Mutating a nanobody against an Intrasporangium anti-sigma-factor antagonist

The target is an anti-sigma-factor antagonist from Intrasporangium, possibly a single domain of it: MEDVNESGLVHVTLDERSLPHDLLLLRASTAECLTRGRGSVVVDISSLRRLSSETIAALLWTRRKCSGLGIGFTIVGARAAAAQSLSRCGMAEQLTVGGG

The starting nanobody, numbered sequentially along its chain, is: EVQLLESGGGLVQAGDSLRLSCAASGRTFGIVAMGWFRQAPGKEREFVAAINLSDGFTYYADSVKGRFTISRDNAKNTVYLQMNSLKPEDTAIYYCAAVRLTRTSSGTISSKYTYWGQGTQVTVSS

Predicted starting complex, target first:
Amino acid sequence: MEDVNESGLVHVTLDERSLPHDLLLLRASTAECLTRGRGSVVVDISSLRRLSSETIAALLWTRRKCSGLGIGFTIVGARAAAAQSLSRCGMAEQLTVGGG
Amino acid sequence: EVQLLESGGGLVQAGDSLRLSCAASGRTFGIVAMGWFRQAPGKEREFVAAINLSDGFTYYADSVKGRFTISRDNAKNTVYLQMNSLKPEDTAIYYCAAVRLTRTSSGTISSKYTYWGQGTQVTVSS
Repeated sequence: MEDVNESGLVHVTLDERSLPHDLLLLRASTAECLTRGRGSVVVDISSLRRLSSETIAALLWTRRKCSGLGIGFTIVGARAAAAQSLSRCGMAEQLTVGGG
Repeated sequence: EVQLLESGGGLVQAGDSLRLSCAASGRTFGIVAMGWFRQAPGKEREFVAAINLSDGFTYYADSVKGRFTISRDNAKNTVYLQMNSLKPEDTAIYYCAAVRLTRTSSGTISSKYTYWGQGTQVTVSS
């Protein structure tokens, strides 16, 4: 009923050992923000040494959906290889500078 | 509270197919995803497959891609796992799981609540 008026921060941590489950949570949680039309999404990838194709695709999907509704999207904790992968696919703007 | 009822397990031969079902009942509002995990004797429980209930998107463990298909009943909180080309390595207790997202007073979304079924045995003989 009053979901539109509630602030929402989605925080999802991606872990290599549970990655398919974590990606499902990211998608479900992002959909909640999209339904509300406001909020922000933060994805912590600090546990990932490298990004799989599936992970990159999920992050690109998240960016596209959040961008369309003005919902913030930030990726935190990227290690060097992951940050390079994200920069190559055009997501440098979503990375926190300096490992925040 | 949510109850998850699994069915469809059994003993089959390598190469056979089985279809598992999981029905969610009770307080099902707010369930955003359902899926399957499995546990073989002496091993940790591992993810198998899951489906997002809002848009039908599916996720699979690498070991089952191409052989298993997760789907849902459009009108119900019920999911199915079609298991084709079964191997002895697929022998395990298969658990249905459901994920509910919970908002805190600050508006932060949490995935702390995961509901589990009792499990159904799948045994694949060579």

Every structure and binding outcome here is computed, and none is measured.

The first step makes L101Y and I109F in the nanobody's CDR3. In this variant, the predicted interaction with the target is weakened. Both aliphatic side chains become larger aromatics, but neither design settles into a reliable pose, so contacts cannot explain the difference. The starting sequence remains the incumbent.

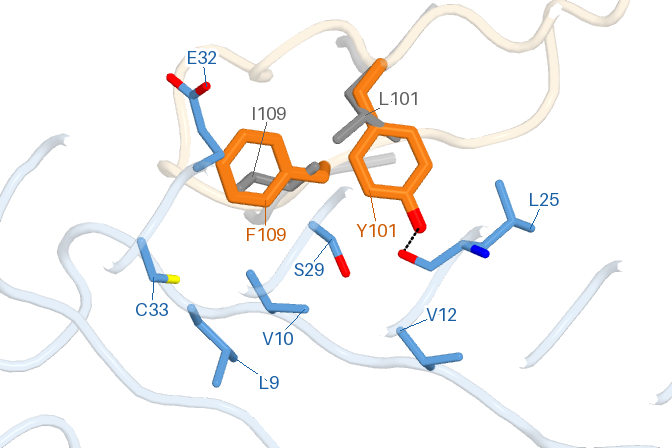
I109F and L101Y near target Val10, Leu25 and Glu32, with old side chains gray, new ones orange and target residues blue. The close-ups each come from a single predicted structure, whose polar contacts are dashed; some don't hold up in repeat predictions, and the text doesn't count them.

What is modeled next is R103Y, T108D and S111V, all in CDR3, and the set appears to enhance binding. A credible pose emerges. Tyr103 hydrogen-bonds to target Glu32 and lies against both it and Arg36, Asp108 rests on target Leu9, and Val111 meets target Leu25. Tyrosine offers a flat face and a hydroxyl to the charged helix surface, while valine suits a nonpolar neighbor. Credit cannot be divided, and all three mutations enter the incumbent.

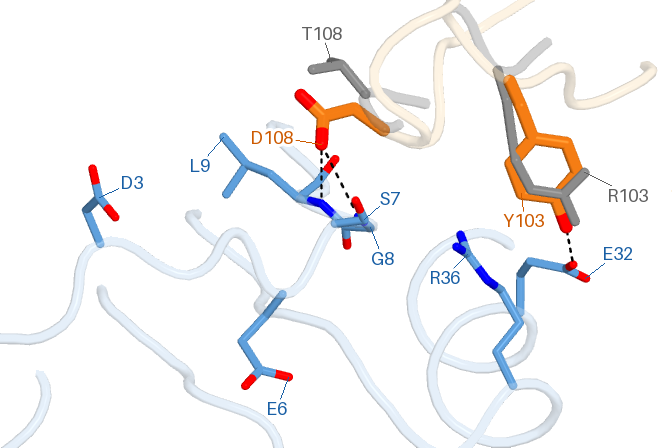
R103Y and T108D with target Leu9, Glu32 and Arg36.

Introduced into this binder, T58A in CDR2 and I109V in CDR3 are a neutral change for predicted binding. Position 58 has no lasting target contact either way. Ile109 touches target Val10 and forms a backbone hydrogen bond with Leu9 on the same strand; the shorter valine keeps only the Val10 contact. Neither mutation is kept.

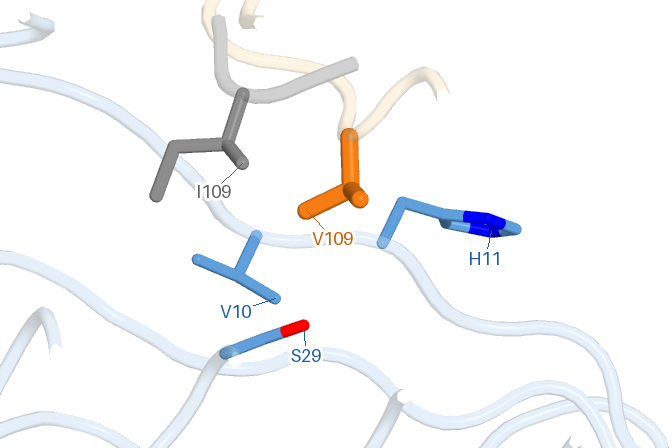
I109V with target Val10, His11 and Ser29, the old binder overlaid on the new pose.

With M34L in CDR1 and N52L in CDR2, the computed interaction is strengthened. Asn52 only grazes target Leu24, Arg27 and Ala28, whereas Leu52 packs against them. A nonpolar side chain plausibly fits better among a leucine, an alanine and the aliphatic stem of an arginine. Position 34 stays out of steady contact, though an indirect contribution is possible. Both mutations are carried forward.

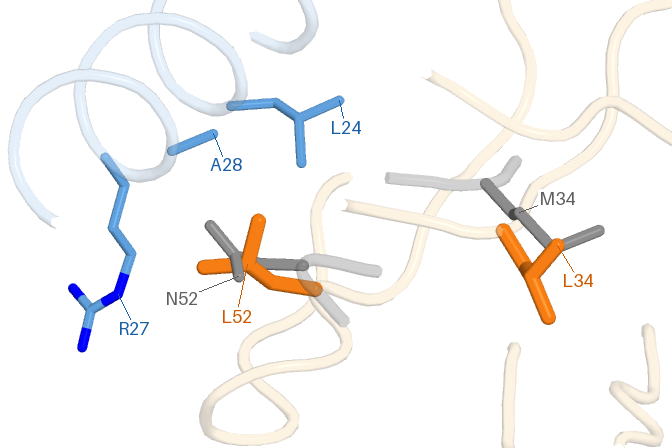
N52L and M34L with target Leu24, Arg27 and Ala28.

The next step models L52V, D55N and F57Y in CDR2, which appear to impair binding severely. In the incumbent, all three positions engage target Arg27, Asp55 through a salt bridge and the others through packing. The variant has no dependable pose. Shortening residue 52 while removing the negative charge may undo this cluster, and the incumbent stands.

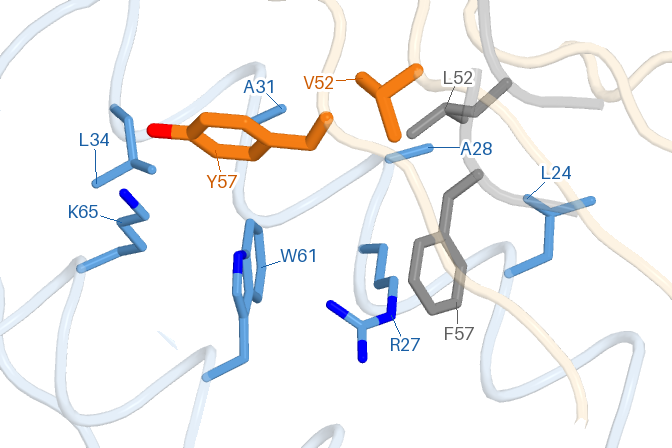
L52V and F57Y with target Leu24, Arg27 and Ala28.

Introduced together in CDR3, I109V and Y113T are a large setback for predicted binding. Ile109 in this incumbent reaches target Val10, Val12 and Leu25, with a backbone hydrogen bond to His11. Val109 merely brushes Val10, and neither residue at 113 holds a contact. The pose moves: binder Phe37 picks up target His21, and Val99 replaces Val111 against target Leu25. The loosened grip on the strand may be responsible, although an earlier design tolerates valine. Both mutations are dropped.

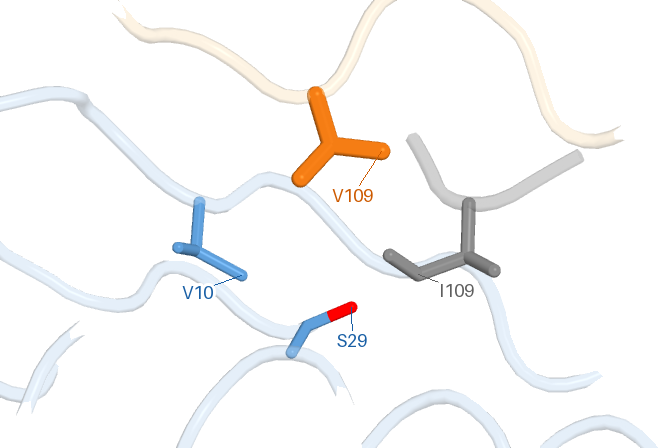
I109V with target Val10 and Ser29, the old binder overlaid on the new pose.

In the variant with S54I in CDR2 and V99S in CDR3, the modeled interaction is weakened. Neither original residue touches the target consistently. Ile54 now sits against target Ala31, Ser99 skims target Leu25, and binder Tyr59 and Ile109 gain target Pro20 and Gly8, respectively. These added contacts do not explain the decline. The incumbent is unchanged.

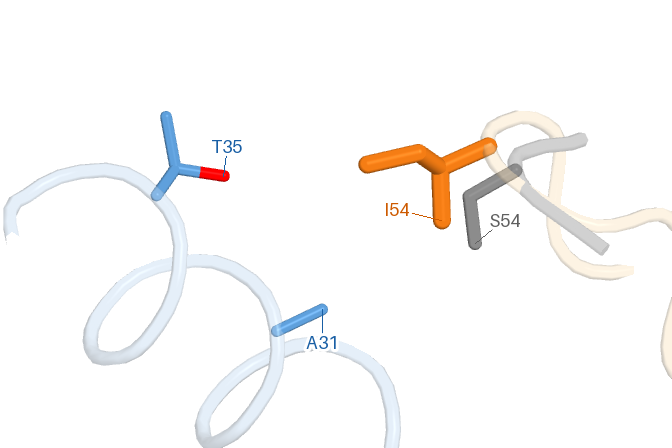
S54I with target Ala31 and Thr35.

Modeled next is the pairing of V99S with Y113T, and it appears to enhance binding. Where Tyr113 has no stable contact, Thr113 hydrogen-bonds to target His21, and Ser99 lightly touches target Leu24 and Leu25. Binder Phe37 also gains His21, Ile109 gains target Gly8, and Val111 gains target Ala28. Smaller hydroxyl-bearing side chains may let the helix seat more closely. Each mutation also occurs in a weaker variant, so its companions evidently matter. Both join the incumbent.

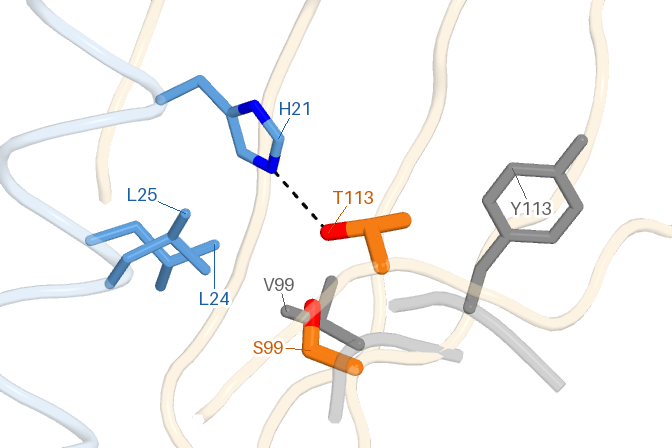
Y113T and V99S with target His21, Leu24 and Leu25, the old binder overlaid on the new pose.

Introduced into this binder, A50W in CDR2 with D108M and I109S in CDR3 is a major setback for computed binding. Trp50 extends alanine's contact with target Leu24 to Pro20 and His21, and Met108 stays on target Leu9. Ser109, however, loses isoleucine's packing on target Gly8, Val10 and Glu32 and its backbone bond to Leu9. The pose changes, and despite some new contacts, binder Phe37 and Phe47 leave His21. Crowding by tryptophan and loss of the strand anchor are both plausible causes. None is kept.

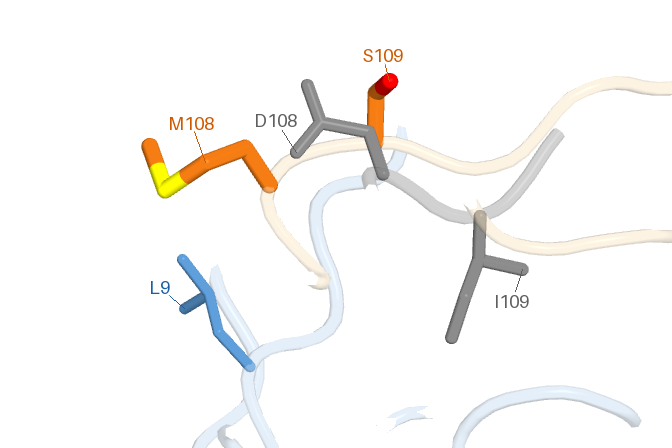
I109S and D108M with target Leu9, the old binder overlaid on the new pose.

In the variant with F57Y in CDR2 and L101I in CDR3, the predicted interaction is preserved. Tyr57 leans on target Arg27 as phenylalanine does, and Ile101 takes over leucine's contact with target Glu32. This tolerance suggests that F57Y is not the main cause of the earlier lost pose. The incumbent stays.

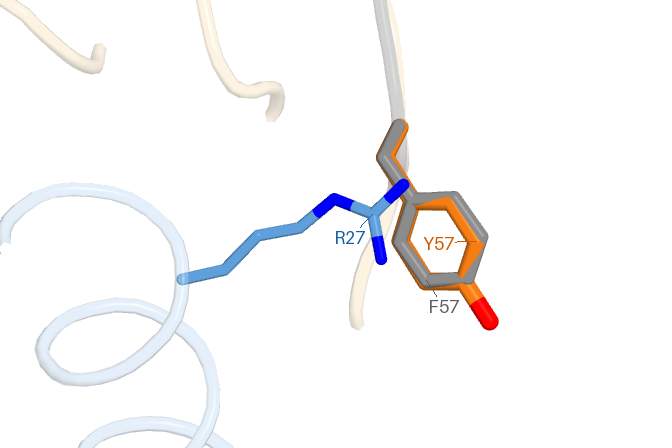
F57Y with target Arg27.

What is modeled in this step is D55I, F57E and L101R, which appear to leave binding about the same. Positions 55 and 57 give up target Arg27: Ile55 packs against target Ala31 and Trp61, while Glu57 hydrogen-bonds to Trp61 and forms a salt bridge with target Lys65. Arg101 adds a salt bridge to the existing contact with target Glu32. Elsewhere, binder Leu52 gains Trp61, but Ala33 and Ala50 lose target Leu24. Gains and losses seem to cancel, and the mutations are set aside.

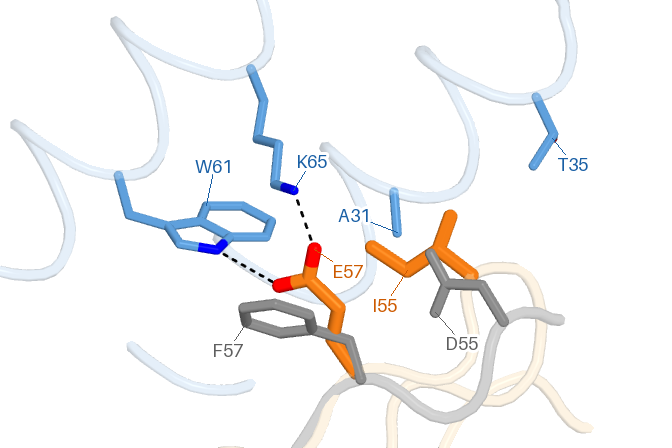
D55I and F57E with target Ala31, Trp61 and Lys65, the old binder overlaid on the new pose.

Introduced into CDR2, L52T, D55Q and Y59L are a severe setback for predicted binding. In the incumbent, Leu52 covers target Arg27 and Ala28, Asp55 pairs with Arg27, and Tyr59 spans target Leu23, Leu24 and Arg27. No reliable pose survives. Removing the charge and reducing the packing surface together probably leaves too little to hold this helix. The variant is discarded.

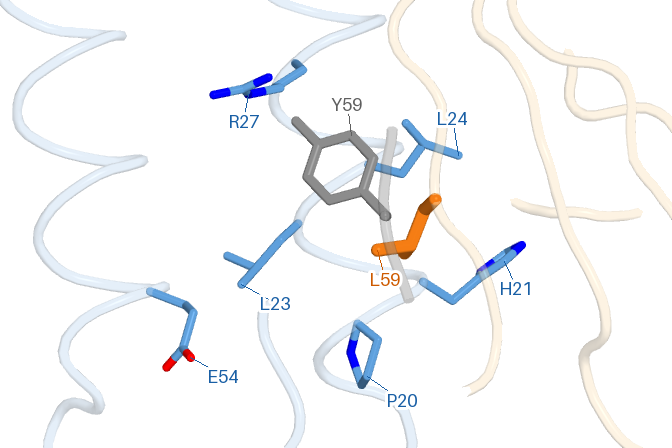
Y59L with target Leu23, Leu24 and Arg27.

With Y103K and V111L in CDR3, the computed interaction is greatly weakened. Lysine could in principle pair with target Glu32, but Lys103 loses tyrosine's hydrogen bond and packing there and only grazes target Val4 and Asn5. Leu111 trades valine's contacts with target Ala28 and Ser29 for His21 and Leu24, keeping Leu25. Binder Thr113 loses its bond to His21, perhaps crowded by the longer leucine. The incumbent holds.

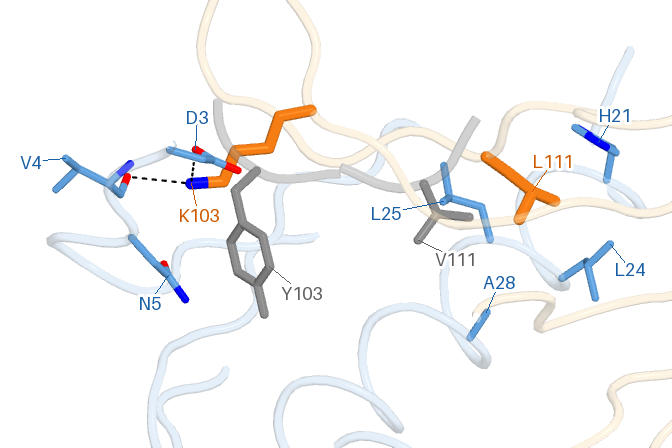
V111L and Y103K with target Val4, Asn5, His21, Leu24 and Leu25.

The next step models A33F in CDR1 and Y59A in CDR2, which appear to impair binding sharply. Phe33 reaches target His21 and Leu25 as well as alanine's partner, Leu24. Ala59 scarcely touches target Pro20 and Leu24, giving up tyrosine's broad cover of the helix. Some contacts form elsewhere, but binder Ala50, Ile109 and Val111 lose others. Bulk at 33 apparently cannot replace the ring at 59 and may itself obstruct. Neither is retained.

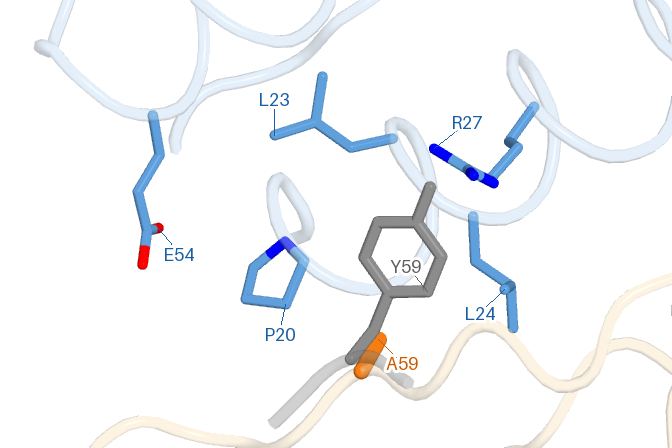
Y59A with target Pro20, Leu23, Leu24 and Arg27.

Introduced into CDR3, D108T and I109V are a setback for modeled binding. Thr108 has only a glancing contact with target Leu9, against which aspartate packs. Val109 keeps target Gly8, Val10 and the backbone bond to Leu9, but no longer reaches Glu32. Thinner packing at both positions may explain the decline. The incumbent is kept.

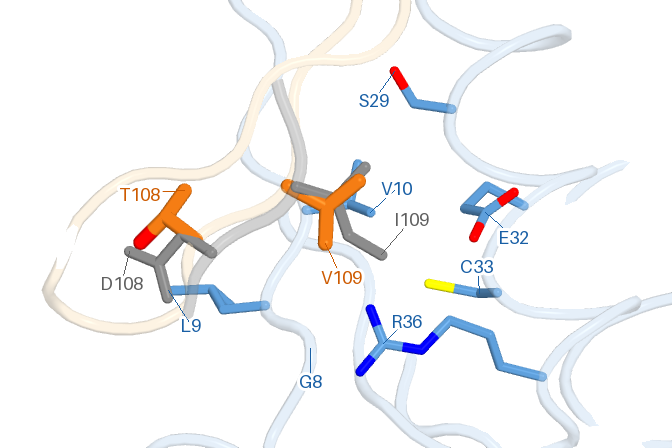
I109V and D108T with target Gly8, Leu9, Val10 and Glu32.

In the L52V, Y103H and D108Y variant, the predicted interaction is much weakened. Val52 retains target Arg27 but loses Ala28, and His103 has no stable contact where tyrosine engages target Glu32. Tyr108 adds target His11 to the Leu9 contact, but the pose moves and binder Ile109 also leaves Glu32. The shorter side chains at 52 and 103 probably cost more than the new ring supplies. All three are dropped.

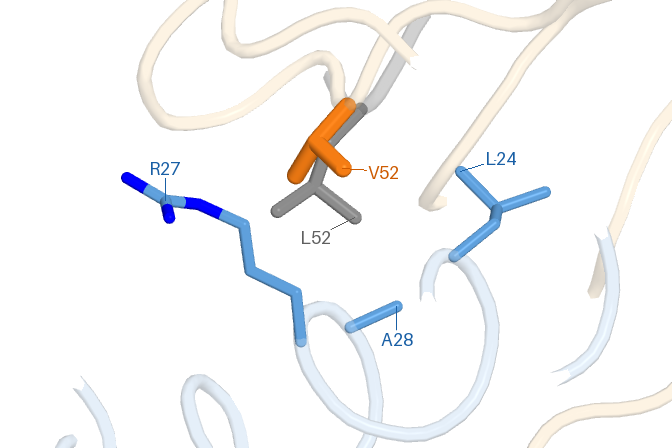
L52V with target Leu24, Arg27 and Ala28.

Modeled in this case are A33G, D108K and T113R, which appear to impair binding greatly. Without its methyl group, residue 33 hardly touches target Leu24. Lys108 still rests on target Leu9, but Arg113 loses threonine's hydrogen bond to target His21 and finds no replacement. The binder repositions, and its Ala50, Tyr59 and Ile109 shed contacts while Val32 and Leu52 gain some. The losses at 33 and 113 are plausible causes, though neither is isolated. The incumbent remains.

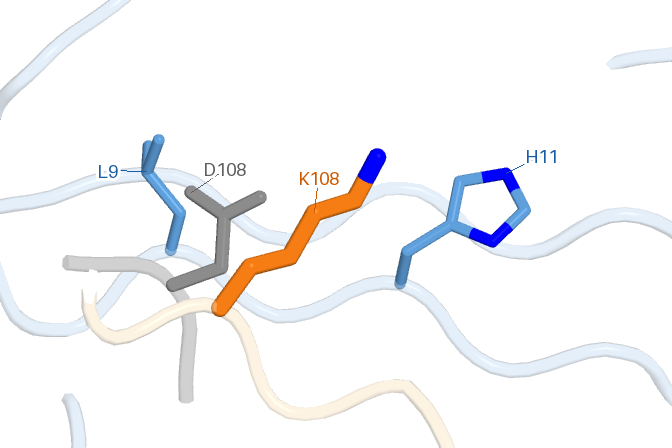
D108K with target Leu9 and His11.

The best design overall carries M34L, N52L, V99S, R103Y, T108D, S111V and Y113T. It has a confidently modeled interface and is predicted to bind far better than the start. Its sequence is: EVQLLESGGGLVQAGDSLRLSCAASGRTFGIVALGWFRQAPGKEREFVAAILLSDGFTYYADSVKGRFTISRDNAKNTVYLQMNSLKPEDTAIYYCAASRLTYTSSGDISVKTTYWGQGTQVTVSS

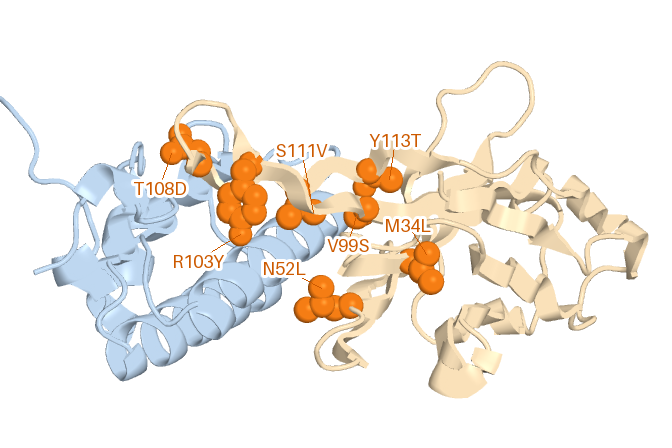
The final complex, with the target pale blue, the binder pale orange and side chains that differ from the start as orange spheres.

The predictions favor a binder that covers the target's helical face from Pro20 to Glu32 and grips the strand at Leu9 and Val10. In CDR2, they favor leucine at 52 against target Arg27 and Ala28, tyrosine at 59 across the helix, and aspartate at 55 with an aromatic at 57 beside Arg27, although an alternative pairing toward target Trp61 and Lys65 fares similarly. Small alanines at binder positions 33 and 50 accommodate target Leu24. The unmutated framework adds Phe37 and Phe47 against target His21, and salt bridges from binder Glu44 to target Arg17 and binder Lys65 to target Glu54.

In CDR3, the predictions favor tyrosine at 103 for target Glu32, aspartate at 108 and isoleucine at 109 along the strand, compact valine at 111 against target Leu25, and serine at 99 alongside a threonine at 113 that bonds to target His21. They disfavor variants that shorten 52 or 109, replace the tyrosines at 59 or 103, enlarge 33, 50 or 111, or put arginine at 113. Because mutations always come in groups, these preferences are inferences, but extra contacts from a bulkier residue repeatedly fail to make up for lost anchors.